Interviewer: The target is a TlpA family protein disulfide reductase from Pseudomonadota.

Target sequence: MINKYLAVCFGILFLTSTQGFAKPAPNFSLVNAAGTQVSLNDYKGKVVLIDFWASWCIPCRLSFPWMNDMQQKYQRQGLEVVSINLDKEPAERQRFLKKYNAKFTVLIDAEGKTPEQYKVLGMPTSYLLNRSGEIVTKHIGFKQSKTTQYEAEILAELNK

Starting binder sequence: DDDDDDEEEEKLALLREYLIEQLRRRGSPLAKKVAAMSNEELRKLIKRVNPDNDSYGIPPEKIKKVIEILNQ

Computed backbone of the complex, before any changes:
């Protein structure tokens, strides 16, 4: 007699769990210190860590060694660390970089148009992009106690 | 929690170094005053210069405000 244990599969098919959509990162075209123009499109196929910083940003002094380690550790797996410097005076950036040598790309946006497009609210702010150029993670600030989590997020994108 | 306190103290030490360098480049005698300030005094200074920002950042254009506060 008990031959109708039909799970009610009706209606479950269209319970859409709206997962958050990864959004395309805003474009940019900026110059490095050598005057070479670099655009976001140059990084298609790479996992990109974008970091907004300035020489007067104290936590940026803590993030730079970590970003150097990430670039060196994962570059061959397709990671590119791309920093965007917001200093208005080139001398301030240059003094910072003498002390905290960058082993990654440093782009210059003294007018601050790119952080406005990214809606940067604090510093440092970073965006992790997947290989399709979509933002998958955003971090406001930098905490050394969370670097294991930050690295795990990078690895997850690299391994997709 | 102790790791967060240690990082906070490291940030304040870096802020002190930055302010000393900025003041010395401007020829200000206040660099010695900043060197002697407590961490609590530095926190209060940050809030007075950047009341809406907890990033421990004082842009170069705001160093004049630092000088004004320290001379009060």
């Amino acid at each position: 007699m008990i031959n109708k244990y039909l799970a009610v599969c009706f209606g479950i098919l269209f319970l859409t769990s709206t997962q958050g959509f990864a959004k395309p990162a805003p474009n940019f075209s900026l110059v490095n210190a050598a005057g070479t123009q670099v655009s976001l499109n140059d990084y298609k196929g790479k996992v990109v860590l974008i970091d907004f910083w300035a020489s007067w940003c104290i936590p940026c002094r803590l993030s730079f060694p970590w970003m150097n380690d990430m670039q060196q550790k994962y570059q061959r797996q397709g990671l590119e660390v791309v920093s965007i410097n917001l200093d208005k005076e080139p001398a301030e950036r240059q003094r910072f970089l003498k002390k905290y040598n960058a082993k990654f790309t440093v782009l210059i946006d003294a007018e601050g148009k790119t952080p406005e497009q990214y809606k940067v609210l604090g510093m440092p702010t970073s965006y992790l992009l997947n290989r399709s150029g979509e933002i998958v993670t955003k971090h406001i600030g930098f905490k050394q106690s969370k670097t294991t989590q930050y690295e795990a997020e990078i690895l997850a994108e690299l391994n997709k | 929690d102790d790791d967060d306190d240690d990082e906070e103290e490291e940030k304040l030490a870096l802020l002190r170094e930055y302010l000393i360098e900025q003041l010395r480049r401007r020829g200000s005698p206040l660099a010695k005053k900043v060197a002697a300030m407590s961490n609590e005094e530095l926190r209060k200074l940050i809030k007075r210069v950047n009341p809406d920002n907890d990033s421990y950042g004082i842009p170069p254009e705001k160093i004049k405000k630092v000088i004004e506060i320290l001379n009060q």

Designer: All the structures and outcomes here are computed predictions, not measurements.

Interviewer: The first round changes Lys11 to Leu in the binder's first helix, where the lysine rests against the target's Ile58, Pro59 and Leu62. Is this expected to increase affinity?

Designer: Yes, an increase is expected. Leucine touches the same three residues. All are nonpolar, so they probably suit a hydrocarbon side chain better than one whose charged tip needs water. This variant becomes the parent, the design that new mutations are made on and compared with.

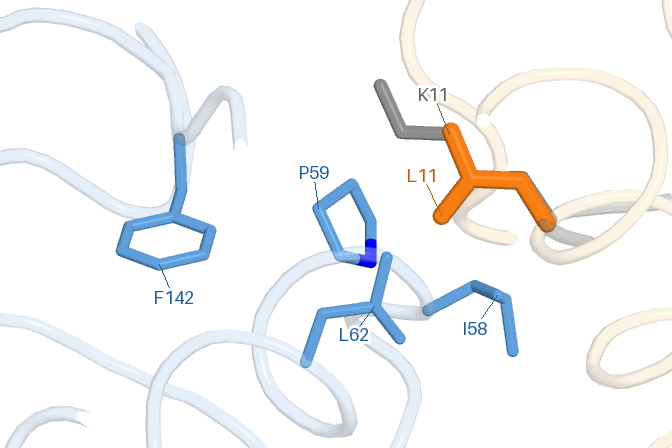
Lys11 to Leu beside target Ile58, Pro59, Leu62 and Phe142, with the old side chain gray, the new one orange and target residues blue. Here and below, any dashes link polar atoms that lie close in one sampled model; the text goes by what most predictions agree on, which may be fewer bonds.

Interviewer: In the same helix, Glu7 touches target Lys143 and Gln144 and hydrogen bonds to the backbone of Gln144. Is the Glu7 to Gln variant a stronger or weaker binder than the parent?

Designer: Stronger, by prediction, so Gln7 is carried forward. It lies against target Leu62 and Lys143 and bonds to the backbone of both Phe142 and Gln144. An amide can donate as well as accept hydrogen bonds, and the fuller bonding to this target loop may explain the gain.

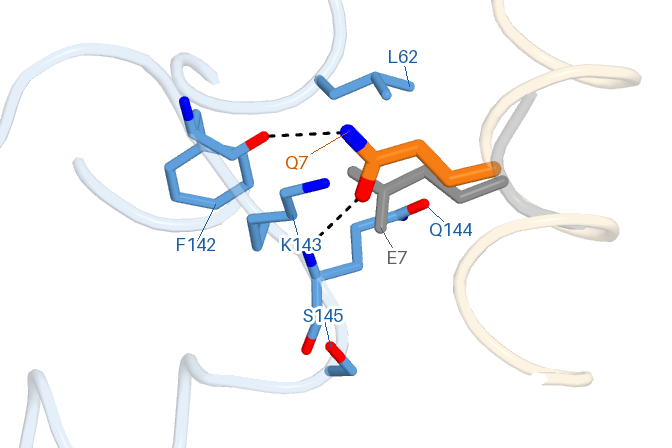
Glu7 to Gln, with target Leu62 and the loop from Phe142 to Ser145.

Interviewer: Further along the helix, Glu17 forms a salt bridge with target Lys99. Would Glu17 to Tyr likely compromise the binder's hold?

Designer: Yes, the modelled hold weakens, and Glu17 stays. Tyrosine leans on Lys99 and hydrogen bonds to it, but that neutral contact seems a poor substitute for paired opposite charges.

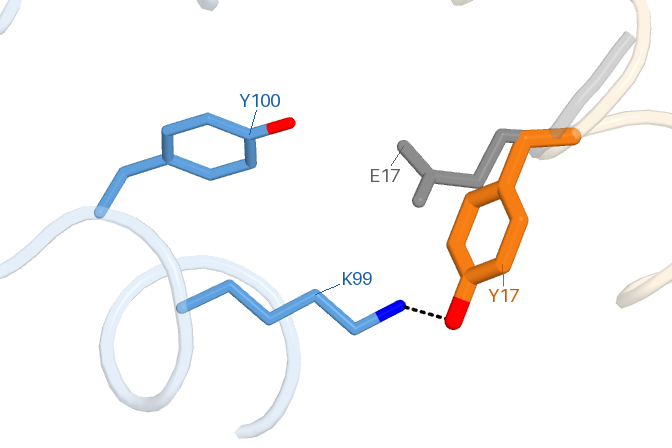
Glu17 to Tyr, with target Lys99 and Tyr100.

Interviewer: Leu14, also in the first helix, sits against target Arg61 and Leu62. Would you expect Leu14 to Trp to help the binder engage?

Designer: No, it is predicted to hinder engagement severely. Tryptophan touches target Ile58, Arg61 and Leu62, but binder Glu10 loses target Leu62, binder Glu17 loses its salt bridge, and binder Arg25 stops resting on target Arg95. The bulky ring probably disturbs how the whole helix sits. The parent keeps Leu14.

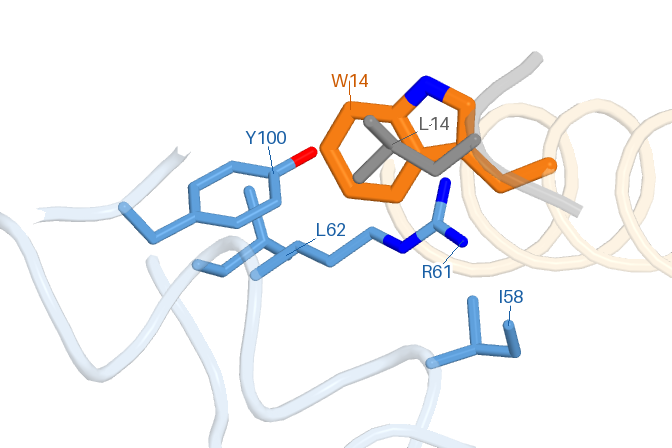
Leu14 to Trp, with target Ile58, Arg61, Leu62 and Tyr100.

Interviewer: Gly57, in a binder loop, only grazes target Trp56. Would swapping the parent for the Gly57 to Asn variant improve our hit?

Designer: Yes, an improvement is predicted. Asparagine fits against target Trp56 and Cys57 and hydrogen bonds to the target backbone at Ile58 and Met123. It likely fills space that glycine leaves empty while giving those backbone groups a partner. Asn57 joins Leu11 and Gln7 in the parent.

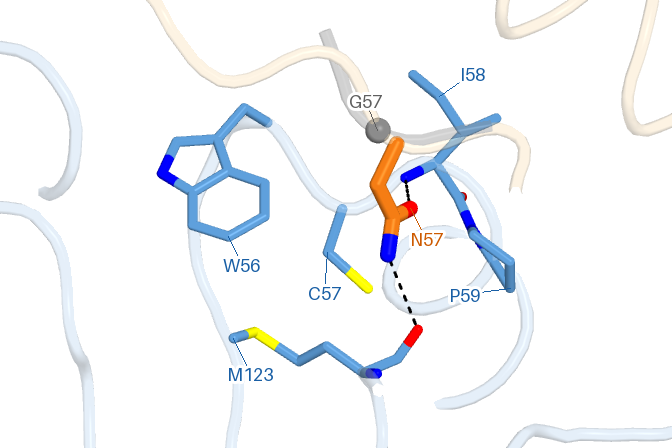
Gly57 to Asn, with target Trp56, Cys57, Ile58, Pro59 and Met123.

Interviewer: Back in the first helix, Leu15 contacts target Ile58. What is the expected outcome of Leu15 to Glu?

Designer: Diminished binding is expected, so Leu15 stays. Glutamate still reaches that isoleucine, but a charge against a nonpolar side chain is probably costly. Target Ile58 also loses its hydrogen bond from binder Asn57, although it gains a contact with binder Leu14 and a backbone bond with binder Tyr56.

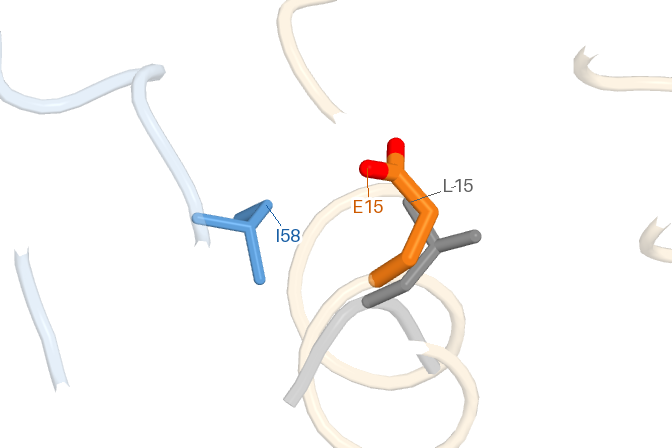
Leu15 to Glu, with target Ile58.

Interviewer: Ile46, in the binder's third helix, has no lasting contact with the target. Is Ile46 to Leu expected to increase affinity?

Designer: No change is expected. Leucine is chemically similar and makes no lasting contact either. The parent stays as it is.

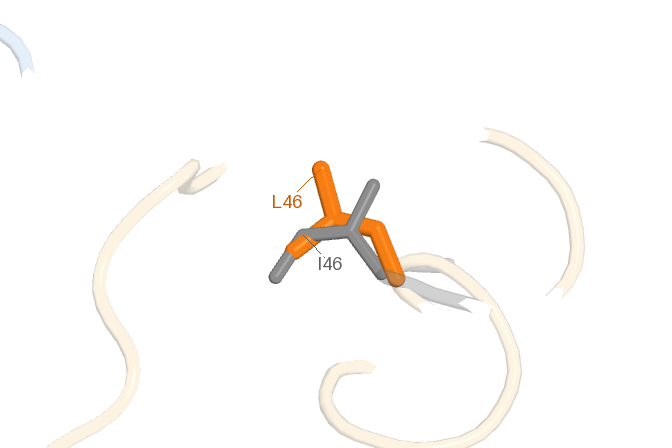
Ile46 to Leu, with no target residue near enough to draw.

Interviewer: The binder's own Ile58, in its loop, makes a backbone-to-backbone hydrogen bond with target Trp56. Is the Ile58 to Met variant stronger or weaker?

Designer: Neither; it is predicted to be about on par and is not kept. The bond survives, presumably because it doesn't involve the side chain. Binder Pro60 loses contact with Trp56, at no evident cost.

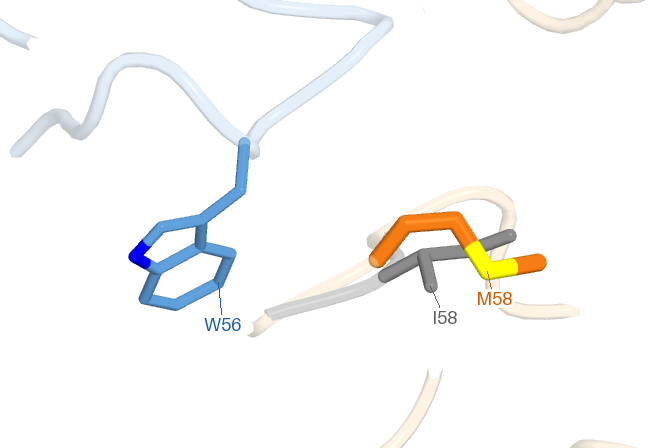
Binder Ile58 to Met, with target Trp56.

Interviewer: Would Leu15 to Val, shortening the binder side chain that meets target Ile58, likely compromise the hold?

Designer: Unlikely; the computed hold stays about the same. Valine still touches that isoleucine, which suggests a smaller aliphatic group is enough here. The parent retains leucine.

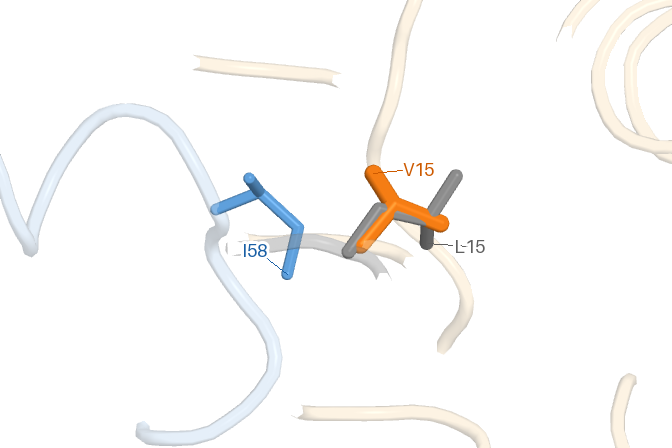
Leu15 to Val, with target Ile58.

Interviewer: At that same contact with target Ile58, would you expect Leu15 to Phe to help engagement?

Designer: No, the prediction is that it hinders engagement, so it is dropped. The ring only brushes target Ile58, and binder Asn57 loses its hydrogen bond to that residue. Binder Tyr56 gains a backbone bond there and a contact with target Pro59, apparently without compensating. Glutamate costs the same Asn57 bond, so a poor fit at position 15 may unsettle the binder's loop.

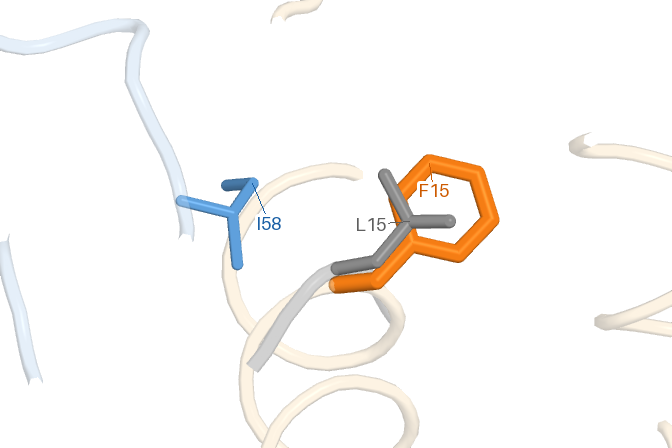
Leu15 to Phe, with target Ile58.

Interviewer: Glu10, in the first helix, lies against target Leu62. Would swapping the parent for the Glu10 to Leu variant improve our hit?

Designer: No, it is modelled as a lateral change, and Glu10 remains. Leucine touches the same target residue. Perhaps this position is exposed enough that glutamate can make the contact while its charge stays in water.

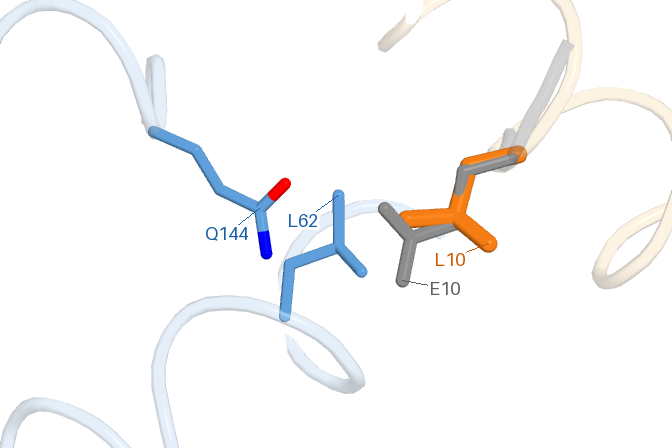
Glu10 to Leu, with target Leu62 and Gln144.

Interviewer: Lys44, in the binder's third helix, doesn't consistently touch the target. What is the expected outcome of Lys44 to Glu?

Designer: Binding is expected to be unchanged, and the mutation is left out. Glutamate finds no target partner either, so the reversed charge is probably too distant to matter.

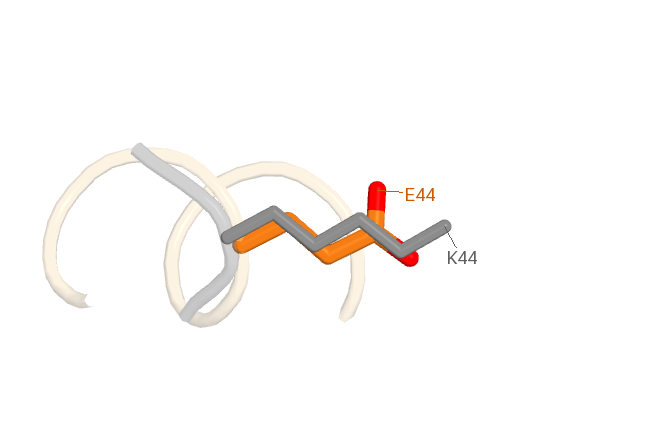
Lys44 to Glu, with no target residue near enough to draw.

Interviewer: Near the start of the first helix, Asp4 forms a salt bridge with target Lys143. Is Asp4 to Gln expected to increase affinity?

Designer: No change is expected, so Asp4 stays. Glutamine gives up the bridge and makes no stable contact in its place. A charge pair near the end of a chain may be too mobile and well hydrated to contribute much.

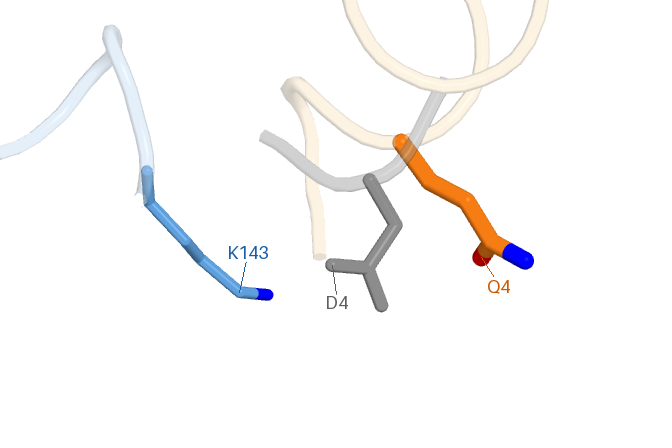
Asp4 to Gln, with target Lys143.

Interviewer: Returning to binder Glu10 and its contact with target Leu62, is the Glu10 to Ile variant stronger or weaker than the parent?

Designer: Neither, according to the prediction, and it isn't adopted. Isoleucine keeps that contact, as leucine does, again suggesting that a greasier side chain earns nothing here.

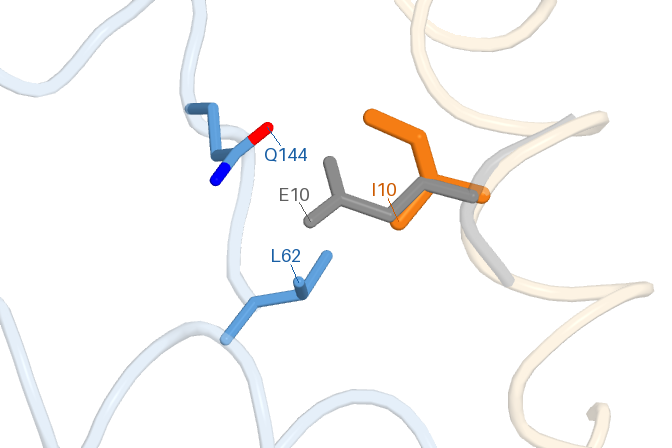
Glu10 to Ile, with target Leu62 and Gln144.

Interviewer: The binder's Pro59, in the loop, rests on target Trp56. Would Pro59 to Val likely compromise the hold?

Designer: Unlikely; the predicted hold is much the same. Valine also rests on Trp56, and binder Tyr18 picks up a contact with target Arg61. Either small nonpolar side chain seems to serve, and the parent keeps proline.

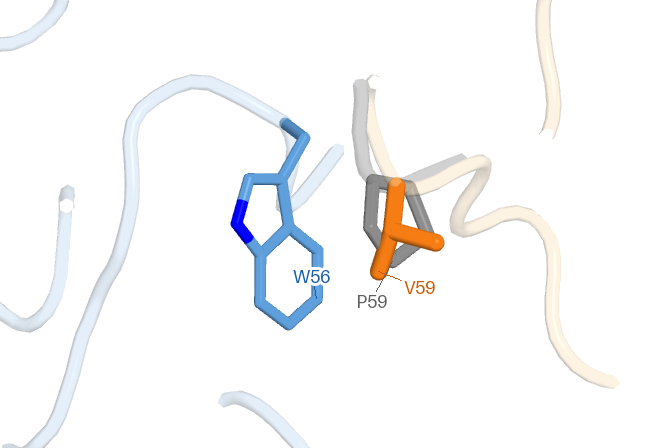
Binder Pro59 to Val, with target Trp56.

Interviewer: In the parent, Gln7 touches target Leu62 and bonds to the backbone of Phe142 and Gln144. Would you expect Gln7 to Asp to help engagement?

Designer: No, modelled engagement seems unaffected, and Gln7 stays. Aspartate touches target Leu62 and Gln144. It loses the Phe142 bond but bonds to both the backbone and side chain of Gln144, which also gains a bond from binder Glu10. One set of hydrogen bonds apparently replaces another, so negative charge alone is unlikely to explain why the original glutamate does less well.

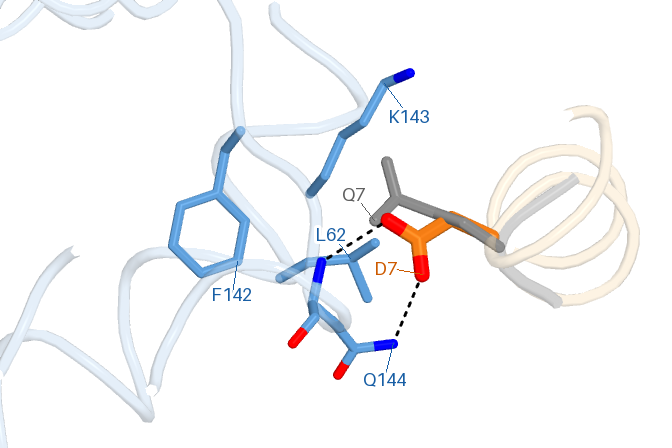
Gln7 to Asp, with target Leu62, Phe142, Lys143 and Gln144.

Interviewer: Take binder Leu14 again, against target Arg61 and Leu62. Would swapping the parent for the Leu14 to Arg variant improve our hit?

Designer: No, a setback is predicted, and Leu14 is retained. Arginine touches Arg61 but loses Leu62. Giving up a nonpolar contact while bringing two positive charges together is the likely cause.

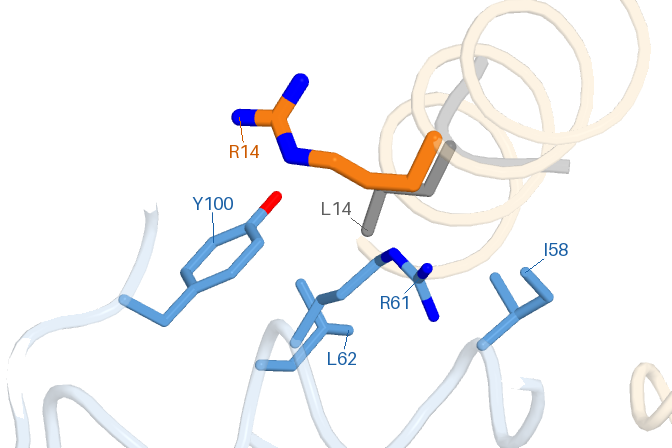
Leu14 to Arg, with target Ile58, Arg61, Leu62 and Tyr100.

Interviewer: Which design comes out best overall?

Designer: The one combining Glu7 to Gln, Lys11 to Leu and Gly57 to Asn. It is predicted to bind far better than the starting design, and its interface is modelled with confidence.

Its sequence: DDDDDDQEEELLALLREYLIEQLRRRGSPLAKKVAAMSNEELRKLIKRVNPDNDSYNIPPEKIKKVIEILNQ

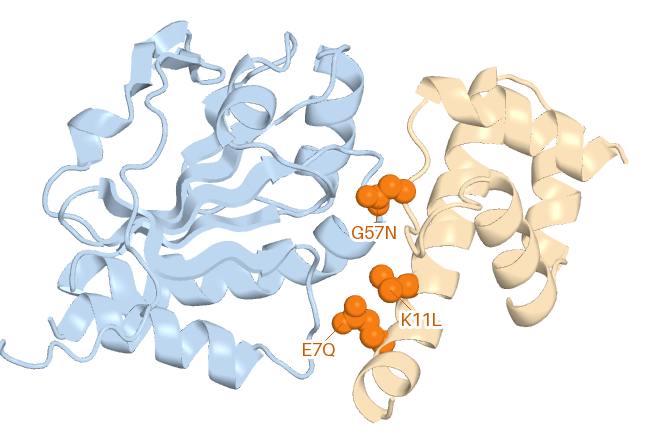
The whole final complex, with the target pale blue, the binder pale orange and the side chains that differ from the start as orange spheres.

Interviewer: So what does this target want from a binder?

Designer: The predictions favor moderately sized aliphatic side chains over the target's Ile58, Pro59 and Leu62. That means leucine at binder positions 11 and 14, and leucine or valine at 15. They disfavor the charged residues tried at all three, and aromatic bulk at 14 and 15, especially tryptophan at 14.

Around that patch, they favor polar groups with specific partners. Binder Asn57 reaches the target backbone at Ile58 and Met123, glutamine or aspartate at binder position 7 bonds to the target loop around Gln144, and binder Glu17 suits target Lys99 better than tyrosine does. The binder's loop also lies along target Trp56, with room for methionine at 58 or valine at 59, while the mutations tried at binder positions 4, 10, 44 and 46 make little difference. Above all, the predictions favor covering the nonpolar patch without crowding it or disturbing the polar contacts of binder Glu17 and Asn57.